Antibody Fv variants against a HicB-like antitoxin

The target was a HicB-like antitoxin of toxin-antitoxin system domain-containing protein, possibly a single domain of it: MMYRFLVIVEQTDGNYSAYSPDLPGCVATGATREEAEERMHEAIELHIEGLREDGLPIPPSRSSVGVTQIARKKN

The starting Fv, with heavy chain (HC) and light chain (LC) each numbered sequentially, was: VH: EVQLVESGAEVKKPGSSVKVSCKASGYTYRFTFIHWVRQAPGQGLEWMGGIATYNGYAYYAQKFQGRVTITADESTSTAYMELSSLRSEDTAVYYCARSRGGNVYTIAVWGQGTTVTVSS VL: QSALTQPASVSGSLGQSVTISCTGTSSDVGNLKYVSWYQQHPGKAPNLMIYEDNRASGVSNRFSGSKSGNTASLTISGLQAEDEADYYCSSEAGIPVLVFGGGTKLTVL

Structure prediction before any mutation:
Amino acid sequence: MMYRFLVIVEQTDGNYSAYSPDLPGCVATGATREEAEERMHEAIELHIEGLREDGLPIPPSRSSVGVTQIARKKN
Amino acid sequence: EVQLVESGAEVKKPGSSVKVSCKASGYTYRFTFIHWVRQAPGQGLEWMGGIATYNGYAYYAQKFQGRVTITADESTSTAYMELSSLRSEDTAVYYCARSRGGNVYTIAVWGQGTTVTVSS
Amino acid sequence: QSALTQPASVSGSLGQSVTISCTGTSSDVGNLKYVSWYQQHPGKAPNLMIYEDNRASGVSNRFSGSKSGNTASLTISGLQAEDEADYYCSSEAGIPVLVFGGGTKLTVL
């Protein structure tokens, strides 16, 4: 069974930041989007192991991605 | 159970550097986040930065960028904070601290603190 | 200057209750995320008391945390002499930036 959590990557001045809406305080940064995502994968593993070590529940995944497109010009 | 033991007190001259160590003991797992927080005499707590010890990536408060270096040696379960170009304002107790359950914004375990005195 | 504002001091009598506030004063902390509270006795390291609305392990149920808007509160009921200490709040202020309040000295009368 696999955990699935939404990862959000934001561009900031000088780097990229990653977090998950369902994993409080689990964050990572990187010089590129790819690096931030890779580091976020590692951070999530750490977060889950830390929760287990402390005897705390693993939060349910309640977030998903939605993308929509809005026309820039009328036809 | 989990303890963080810091290196001993230091007396330093202005312009020099100090390196404080923080060794984790007990059943501490290698996958954790270690913070560095300082407290000048009679003042509040000030976050300096931290490190994700599982991959060695360090993070710094803007105020300390360029003067502080945070590292970790996973094989010895030890984190380090080095502050350079010391000034009298850097006189403080320096704490290392471990995050709770991987939540980097919650600090669960604190070291005993290292007093660094910067004087001429 | 801290982006989290705490009163410099509060006082209360034995057996009574006090509340210590922590208010976000900038857009970086305006909704206060991941608030924690630490107790510090003189000469000692801080100790985690509250994280978000949870008590840390071993912390008396006399301590509770709450948040409304941009203000978090630590409430201590049934004040005891050993509660006399400095109290600090902390909050997320960026990724992974952490910030502490200026601290509050609690005096038990």

Every structure and every effect on binding described here was a computational prediction, not a measurement.

The first variant carried HC R100Q, in CDR-H3, where Arg100 rested against target Leu56. The model suggested that the mutation left affinity about where it was, and the starting design remained the current lead. Gln100 also lay against Leu56, and the backbone of HC Asn103 gained a hydrogen bond to target His47. The positive charge appeared dispensable here.

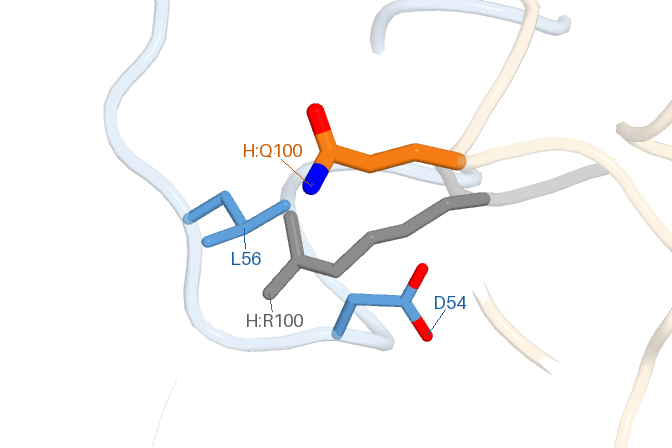
HC R100Q is shown with target Asp54 and Leu56, with the old side chain gray, the new one orange and target residues blue. These views use one predicted model apiece and draw its polar contacts as dashes; some don't hold up in repeat predictions, and the text doesn't count them.

HC Y105R replaced a CDR-H3 tyrosine that lay against target Gly25. The variant was predicted to underperform the current lead. It could not be placed reliably on the target, so its contacts were unknown. Glycine leaves the backbone exposed, and a flat ring may cover that surface better than a flexible, charged side chain.

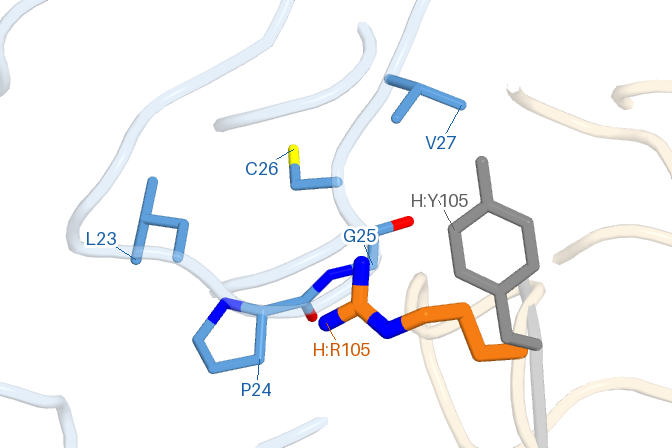
HC Y105R is overlaid on the earlier design's pose, beside target Leu23 through Val27.

HC R100W + LC Y51R + LC I95T involved both chains. HC Arg100 had contacted target Leu56, which the framework residue LC Tyr51 only grazed, while LC Ile95 sat against target Ser17, Tyr19 and Val27. The computed effect on binding was about neutral, and the set was not kept. Trp100 stayed on Leu56, Arg51 made no lasting contact and Thr95 retained only Val27. HC Tyr54 also lost its packing against target Glu42. The contacts did not explain why these losses were tolerated.

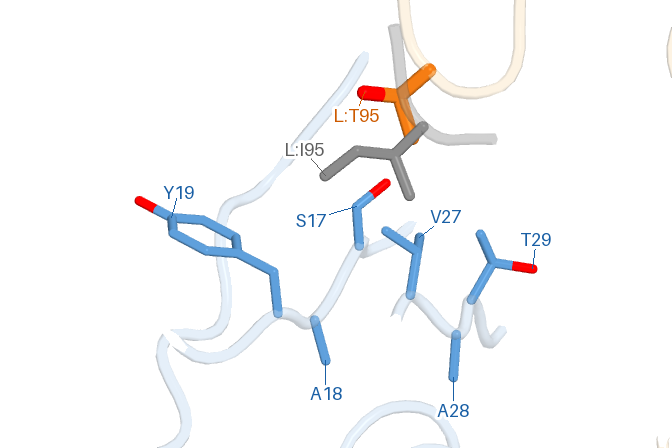
LC I95T is shown with target Ser17 through Tyr19 and Val27 through Thr29.

In HC G101D + HC Y105L + LC I95Y, the original glycine had hydrogen-bonded through its backbone to target Asp54, the tyrosine had covered target Gly25, and the isoleucine had met target Ser17, Tyr19 and Val27. Modelled affinity was lower than the current lead's. No dependable pose emerged. Repulsion between the new aspartate and target Asp54 was a plausible cause, but could not be separated from the other mutations.

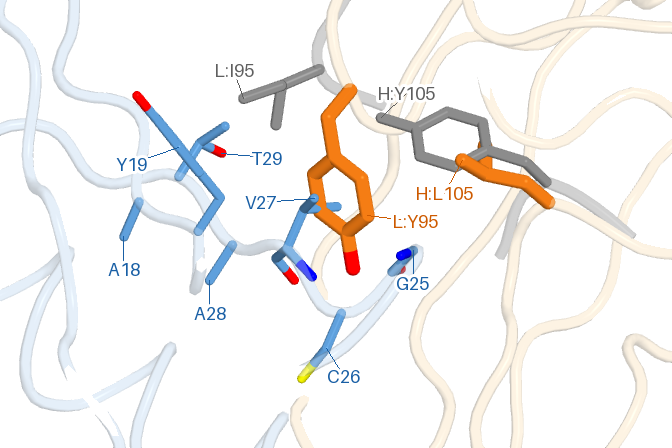
LC I95Y and HC Y105L are overlaid on the earlier design's pose, near target Tyr19, Gly25 and Val27.

HC Y29K + F31I + Y57K exchanged aromatic residues in CDR-H1 and CDR-H2. Tyr29 had no consistent partner, Phe31 leaned on target Leu46, and Tyr57 both packed against and hydrogen-bonded to target Arg39. In the prediction, this variant fell behind the current lead. Its placement was uncertain. Lysine near Arg39 may have been repelled, although the loss of the rings could also have mattered.

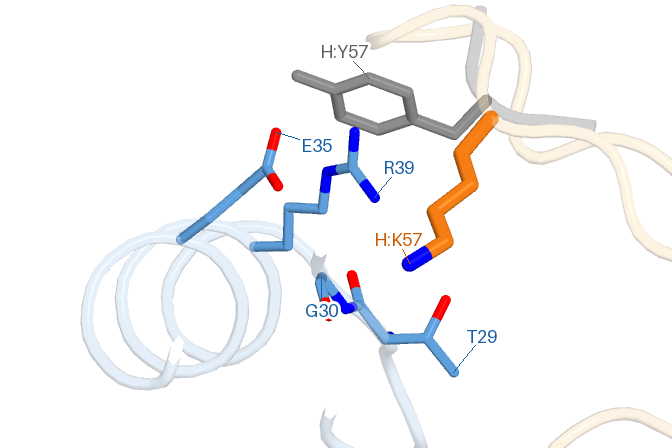
HC Y57K is overlaid on the earlier design's pose, with target Thr29, Gly30, Glu35 and Arg39.

Next came HC Y54I + HC N103V + LC Y34H. HC Tyr54 had rested on Glu42 and Leu46 of the target helix, HC Asn103 had brushed target Pro24, Gly25 and His47, and LC Tyr34 had covered Pro24 and Gly25. The expected effect on binding was negative. The model gave no trustworthy arrangement of the complex, so poorer packing on the helix or the loop remained only a guess.

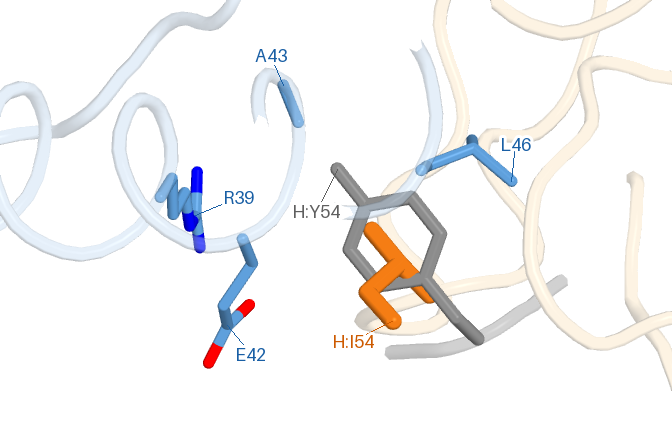
HC Y54I is overlaid on the earlier design's pose, beside target Arg39, Glu42, Ala43 and Leu46.

HC Y29V + Y57R + G101H altered Tyr29, which had no stable contact, Tyr57, which engaged target Arg39, and Gly101, whose backbone bonded to target Asp54. The model pointed to lower affinity than before. The new contacts could not be assigned with confidence. Arginine facing Arg39 and a bulky ring in place of glycine were both possible liabilities.

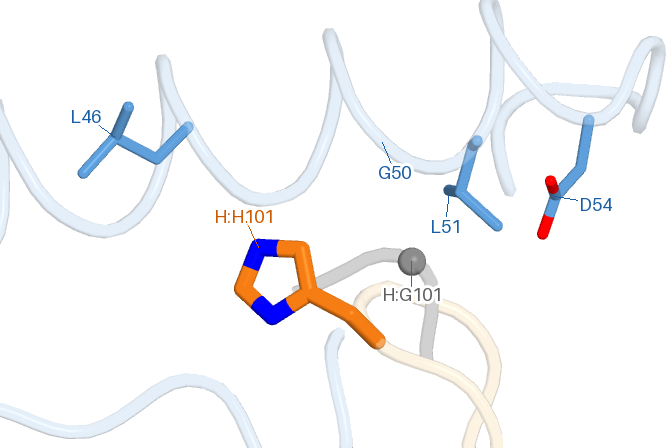
HC G101H is shown with target Leu46, Gly50, Leu51 and Asp54.

HC Y29F + HC Y105F + LC Y34D replaced three tyrosines. HC Tyr29 had no regular partner, HC Tyr105 lay on target Gly25, and LC Tyr34 lay on target Pro24 and Gly25. The variant was predicted to roughly match the current lead, which stayed in place. Phe105 kept Gly25 and reached target Val27, whereas Asp34 only skimmed Pro24. HC Thr28 gained hydrogen bonds to target Glu53 and HC Phe31 reached target Gly50, but HC Tyr57 stopped packing on target Arg39. The Tyr105 hydroxyl seemed unnecessary, though gains and losses may have cancelled.

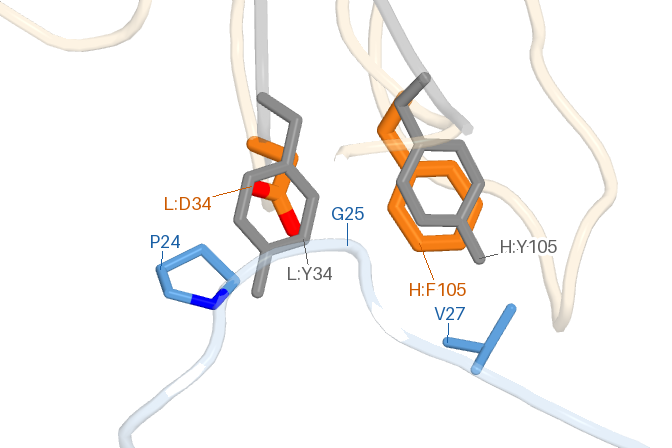
HC Y105F and LC Y34D are shown with target Pro24, Gly25 and Val27.

HC T32Y enlarged a CDR-H1 residue that had made only glancing contact with target Leu46. The predicted effect on binding was strongly positive, and this variant became the current lead. Tyr32 hydrogen-bonded to target Glu53 and Asp54 and packed against Asp54. HC Thr28 gained backbone and side-chain hydrogen bonds to Glu53, and HC Arg30 met Leu46, while HC Tyr57 lost its packing on target Arg39. Tyrosine probably supplied the reach that threonine lacked, carrying a hydroxyl to the acidic end of the helix.

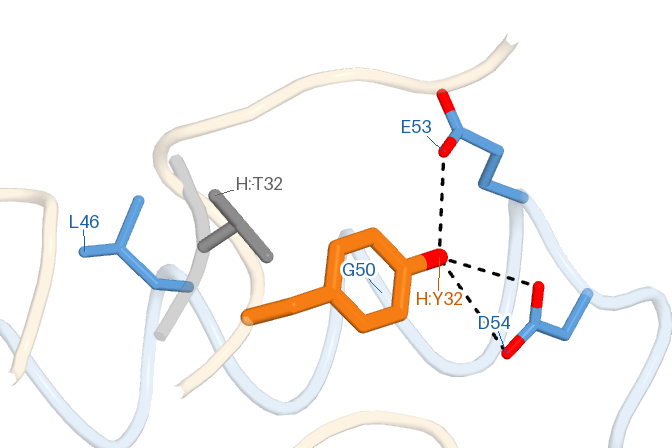
HC T32Y is shown with target Leu46, Gly50, Glu53 and Asp54.

HC Y54H + Y57W + V104W was made on that background. Tyr54 had packed on target Glu42 and Leu46 and bonded to the backbone of target Arg39, while Tyr57 only grazed target Thr29 and Arg39. Val104 had shared a backbone hydrogen bond with target Gly25 and touched target Val27. The model suggested higher affinity, and the set was carried forward as the current lead.

His54 kept the helix packing and hydrogen-bonded to Glu42, Trp57 lay against Arg39, and Trp104 preserved the valine's contacts. HC Arg100 gained packing on target Leu51 and a salt bridge to target Asp54. HC Tyr32 reached target Gly50 as HC Phe31 left it, and both HC Arg30 and Phe31 came off Leu46. A better fit along the helix was a likely reason, but no single mutation could be credited.

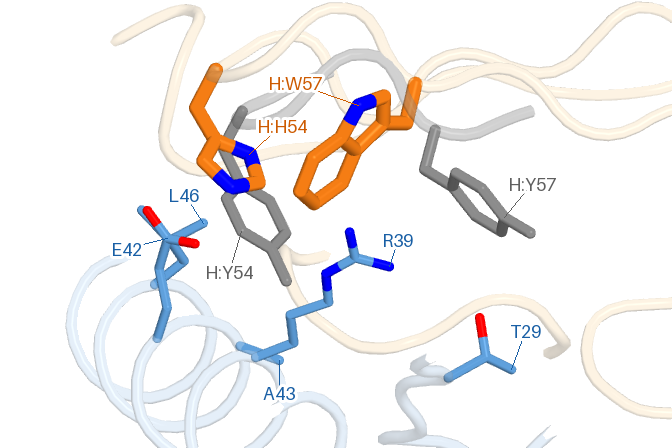
HC Y54H and Y57W are shown with target Thr29, Arg39, Glu42, Ala43 and Leu46.

HC F31V + HC N103T + LC I95S followed. In the current lead, HC Phe31 touched target Glu49, HC Asn103 bonded to the backbone of target Pro24 and packed on Gly25, and LC Ile95 met target Ser17 and Val27. The variant was computed to underperform by a wide margin. Val31 still touched Glu49, but Thr103 lost the hydrogen bond, and it and Ser95 made only faint contact. HC Trp104 came off Val27, and HC Tyr32 traded packing on target Gly50 for Glu53. A looser hold on the target's Pro24 to Val27 loop probably contributed.

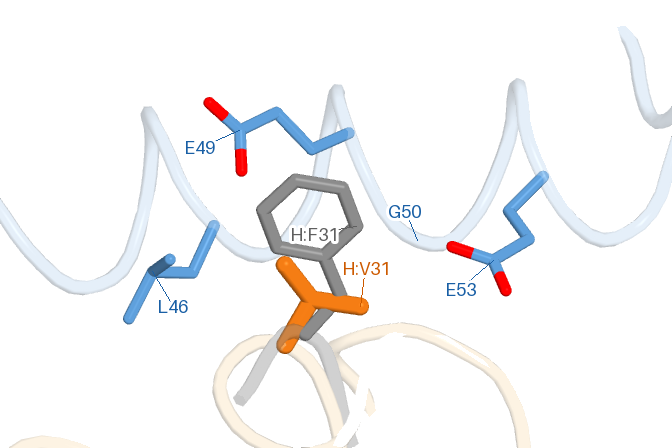
HC F31V is shown with target Leu46, Glu49, Gly50 and Glu53.

HC T28I replaced a CDR-H1 threonine whose backbone and side chain both hydrogen-bonded to target Glu53. The modelled effect on binding was strongly negative. No reliable pose was obtained. Isoleucine is branched like threonine but is larger and has no hydroxyl to offer a carboxylate, which suggested that this polar contact mattered.

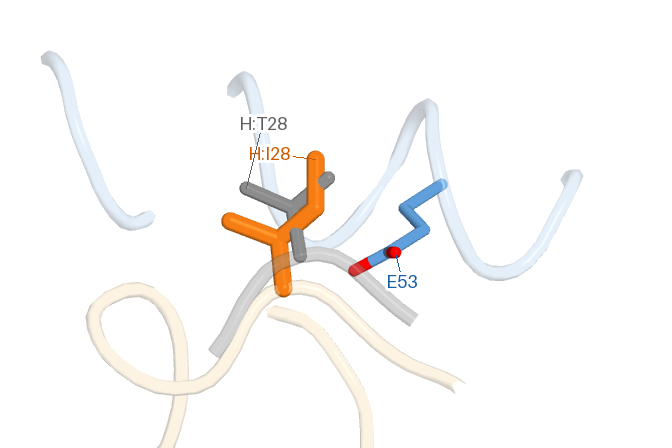
HC T28I is shown with target Glu53.

HC W57I + R100L + W104V introduced aliphatic side chains, including the original valine at 104. Trp57 had lain on target Arg39, Arg100 had touched target His47 and Leu51 and paired with Asp54, and Trp104 had engaged target Gly25 and Val27. The model put affinity far higher than before, making this variant the current lead.

Ile57 and Val104 kept their predecessors' contacts, Leu100 settled against target Leu56, and HC Phe31 gained packing on target Leu46, Gly50 and Glu53. Backbone hydrogen bonds from HC Gly101 to His47 and HC Gly102 to Val27 disappeared, as did the contact of HC Tyr105 with Val27. The smaller side chains may together have let the loops seat better on the helix, outweighing those losses and that of the salt bridge.

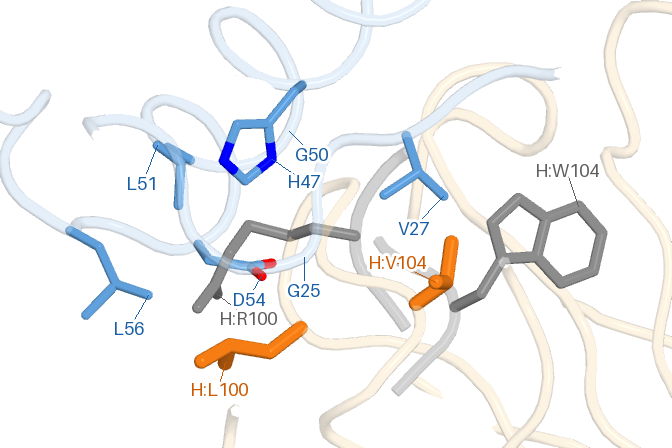
HC R100L and W104V are shown with target residues including Gly25, Val27, His47, Asp54 and Leu56.

In HC Y27F + Y32L + Y105F, Tyr27 had just brushed target Glu53, and Tyr105 had covered target Gly25. Tyr32 had hydrogen-bonded to target Glu53, Asp54 and the Gly50 backbone, and packed on Gly50 and Asp54. This variant was predicted to trail far behind the current lead. Phe105 stayed on Gly25, but neither Phe27 nor Leu32 held a contact. HC Phe31 also lost Glu53, and HC Gly101 lost its bond to Asp54. Given the earlier T32Y result, removing Tyr32 was the likeliest cause, though it was not isolated here.

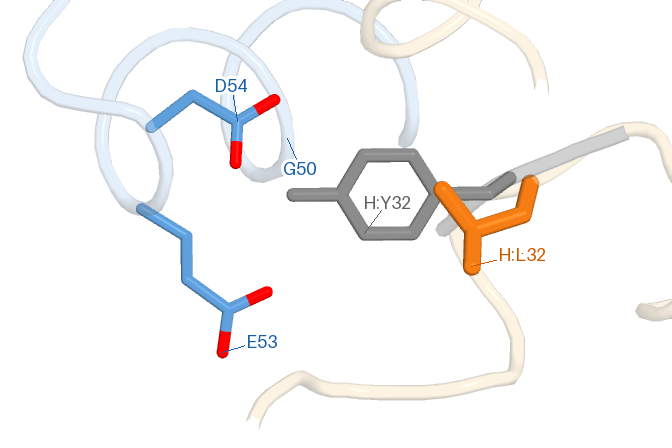
HC Y32L is shown with target Gly50, Glu53 and Asp54.

HC G101E added a side chain where the glycine backbone had bonded to target Asp54. The computed effect on binding was negative and large. Glu101 pressed against target Asp54 and Leu56, bringing like charges together, and HC Tyr32 lost its hold on target Gly50 and its bond to Glu53. Repulsion and crowding probably both contributed, consistent with the earlier variants containing aspartate or histidine here.

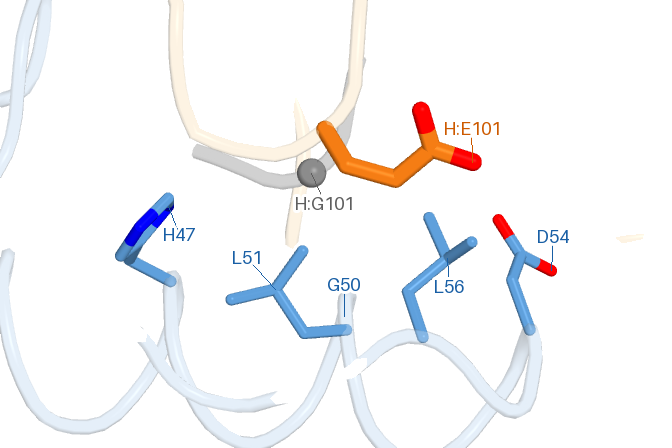
HC G101E is shown with target His47, Gly50, Leu51, Asp54 and Leu56.

HC Y29F + T106V + A108S changed CDR-H1 and CDR-H3 residues that had no persistent contact with the target. The model left affinity roughly unchanged, and the current lead was retained. The new residues made no stable contact either, which probably explained why these modest changes were tolerated.

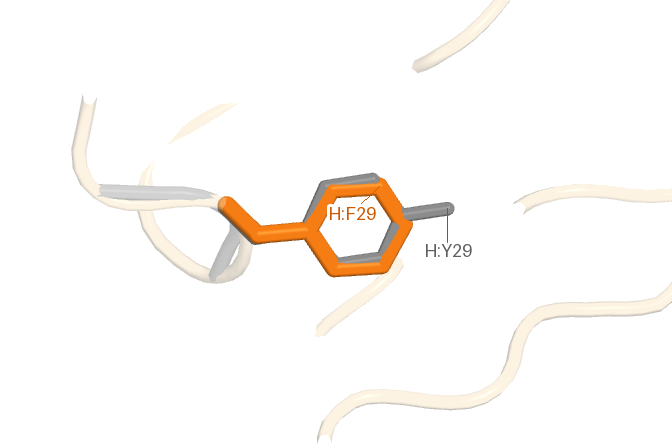
HC Y29F is shown, with no target residue near enough to be drawn.

HC V104N replaced the valine that packed on target Val27 and bonded, backbone to backbone, with target Gly25. The variant was predicted to underperform the current lead. Asn104 kept both interactions, so the contacts alone did not explain the result. A polar amide may suit Val27 less well than the hydrophobic surface of valine or tryptophan.

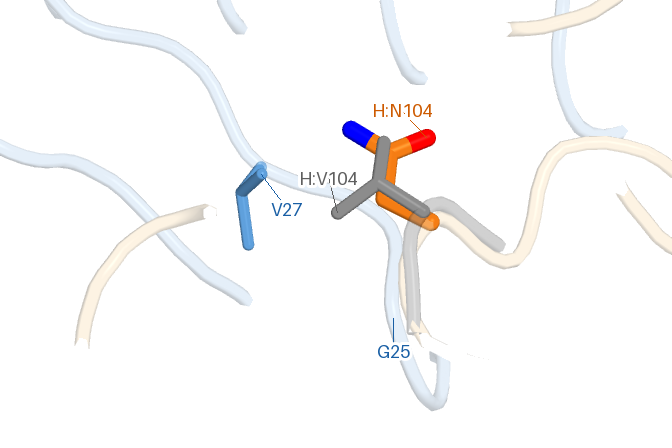
HC V104N is shown with target Gly25 and Val27.

The best design overall differed from the start by HC T32Y + Y54H + Y57I + R100L. It was predicted to bind far better than the start, and its interface was modelled with confidence.

Its sequence was: VH: EVQLVESGAEVKKPGSSVKVSCKASGYTYRFYFIHWVRQAPGQGLEWMGGIATHNGIAYYAQKFQGRVTITADESTSTAYMELSSLRSEDTAVYYCARSLGGNVYTIAVWGQGTTVTVSS VL: QSALTQPASVSGSLGQSVTISCTGTSSDVGNLKYVSWYQQHPGKAPNLMIYEDNRASGVSNRFSGSKSGNTASLTISGLQAEDEADYYCSSEAGIPVLVFGGGTKLTVL

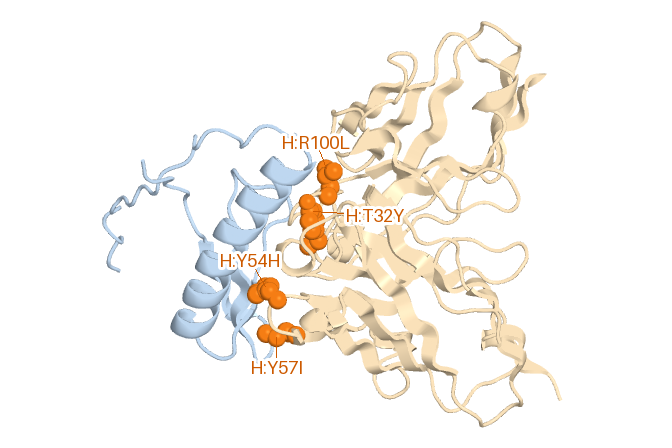
The whole final complex is shown with the target pale blue, the binder pale orange and the side chains that differ from the start as orange spheres.

The predictions most clearly favored hydrogen-bond donors facing target Glu53 and Asp54: tyrosine at HC 32 and threonine at HC 28, each supported by a single mutation. Beside them, HC Arg98 formed a salt bridge with Asp54, and HC 101 fared best as glycine. Along the helix and just beyond it, the preferred combination placed HC Ile57 on target Arg39, HC His54 on target Glu42 and Leu46, HC Phe31 over target Leu46 to Glu53, and HC Leu100 on target Leu56, although those preferences came from grouped mutations.

At the target's Pro24 to Val27 loop, the predictions favored a hydrophobic residue at HC 104 and an aromatic ring at HC 105, with less direct support for keeping the amide of HC Asn103 and the packing of LC Ile95. They argued against an acidic or bulky residue at HC 101, loss of the hydroxyl-bearing residues at HC 28 and 32, asparagine at HC 104, arginine at HC 105 and, more tentatively, a positive charge at HC 57 opposite target Arg39.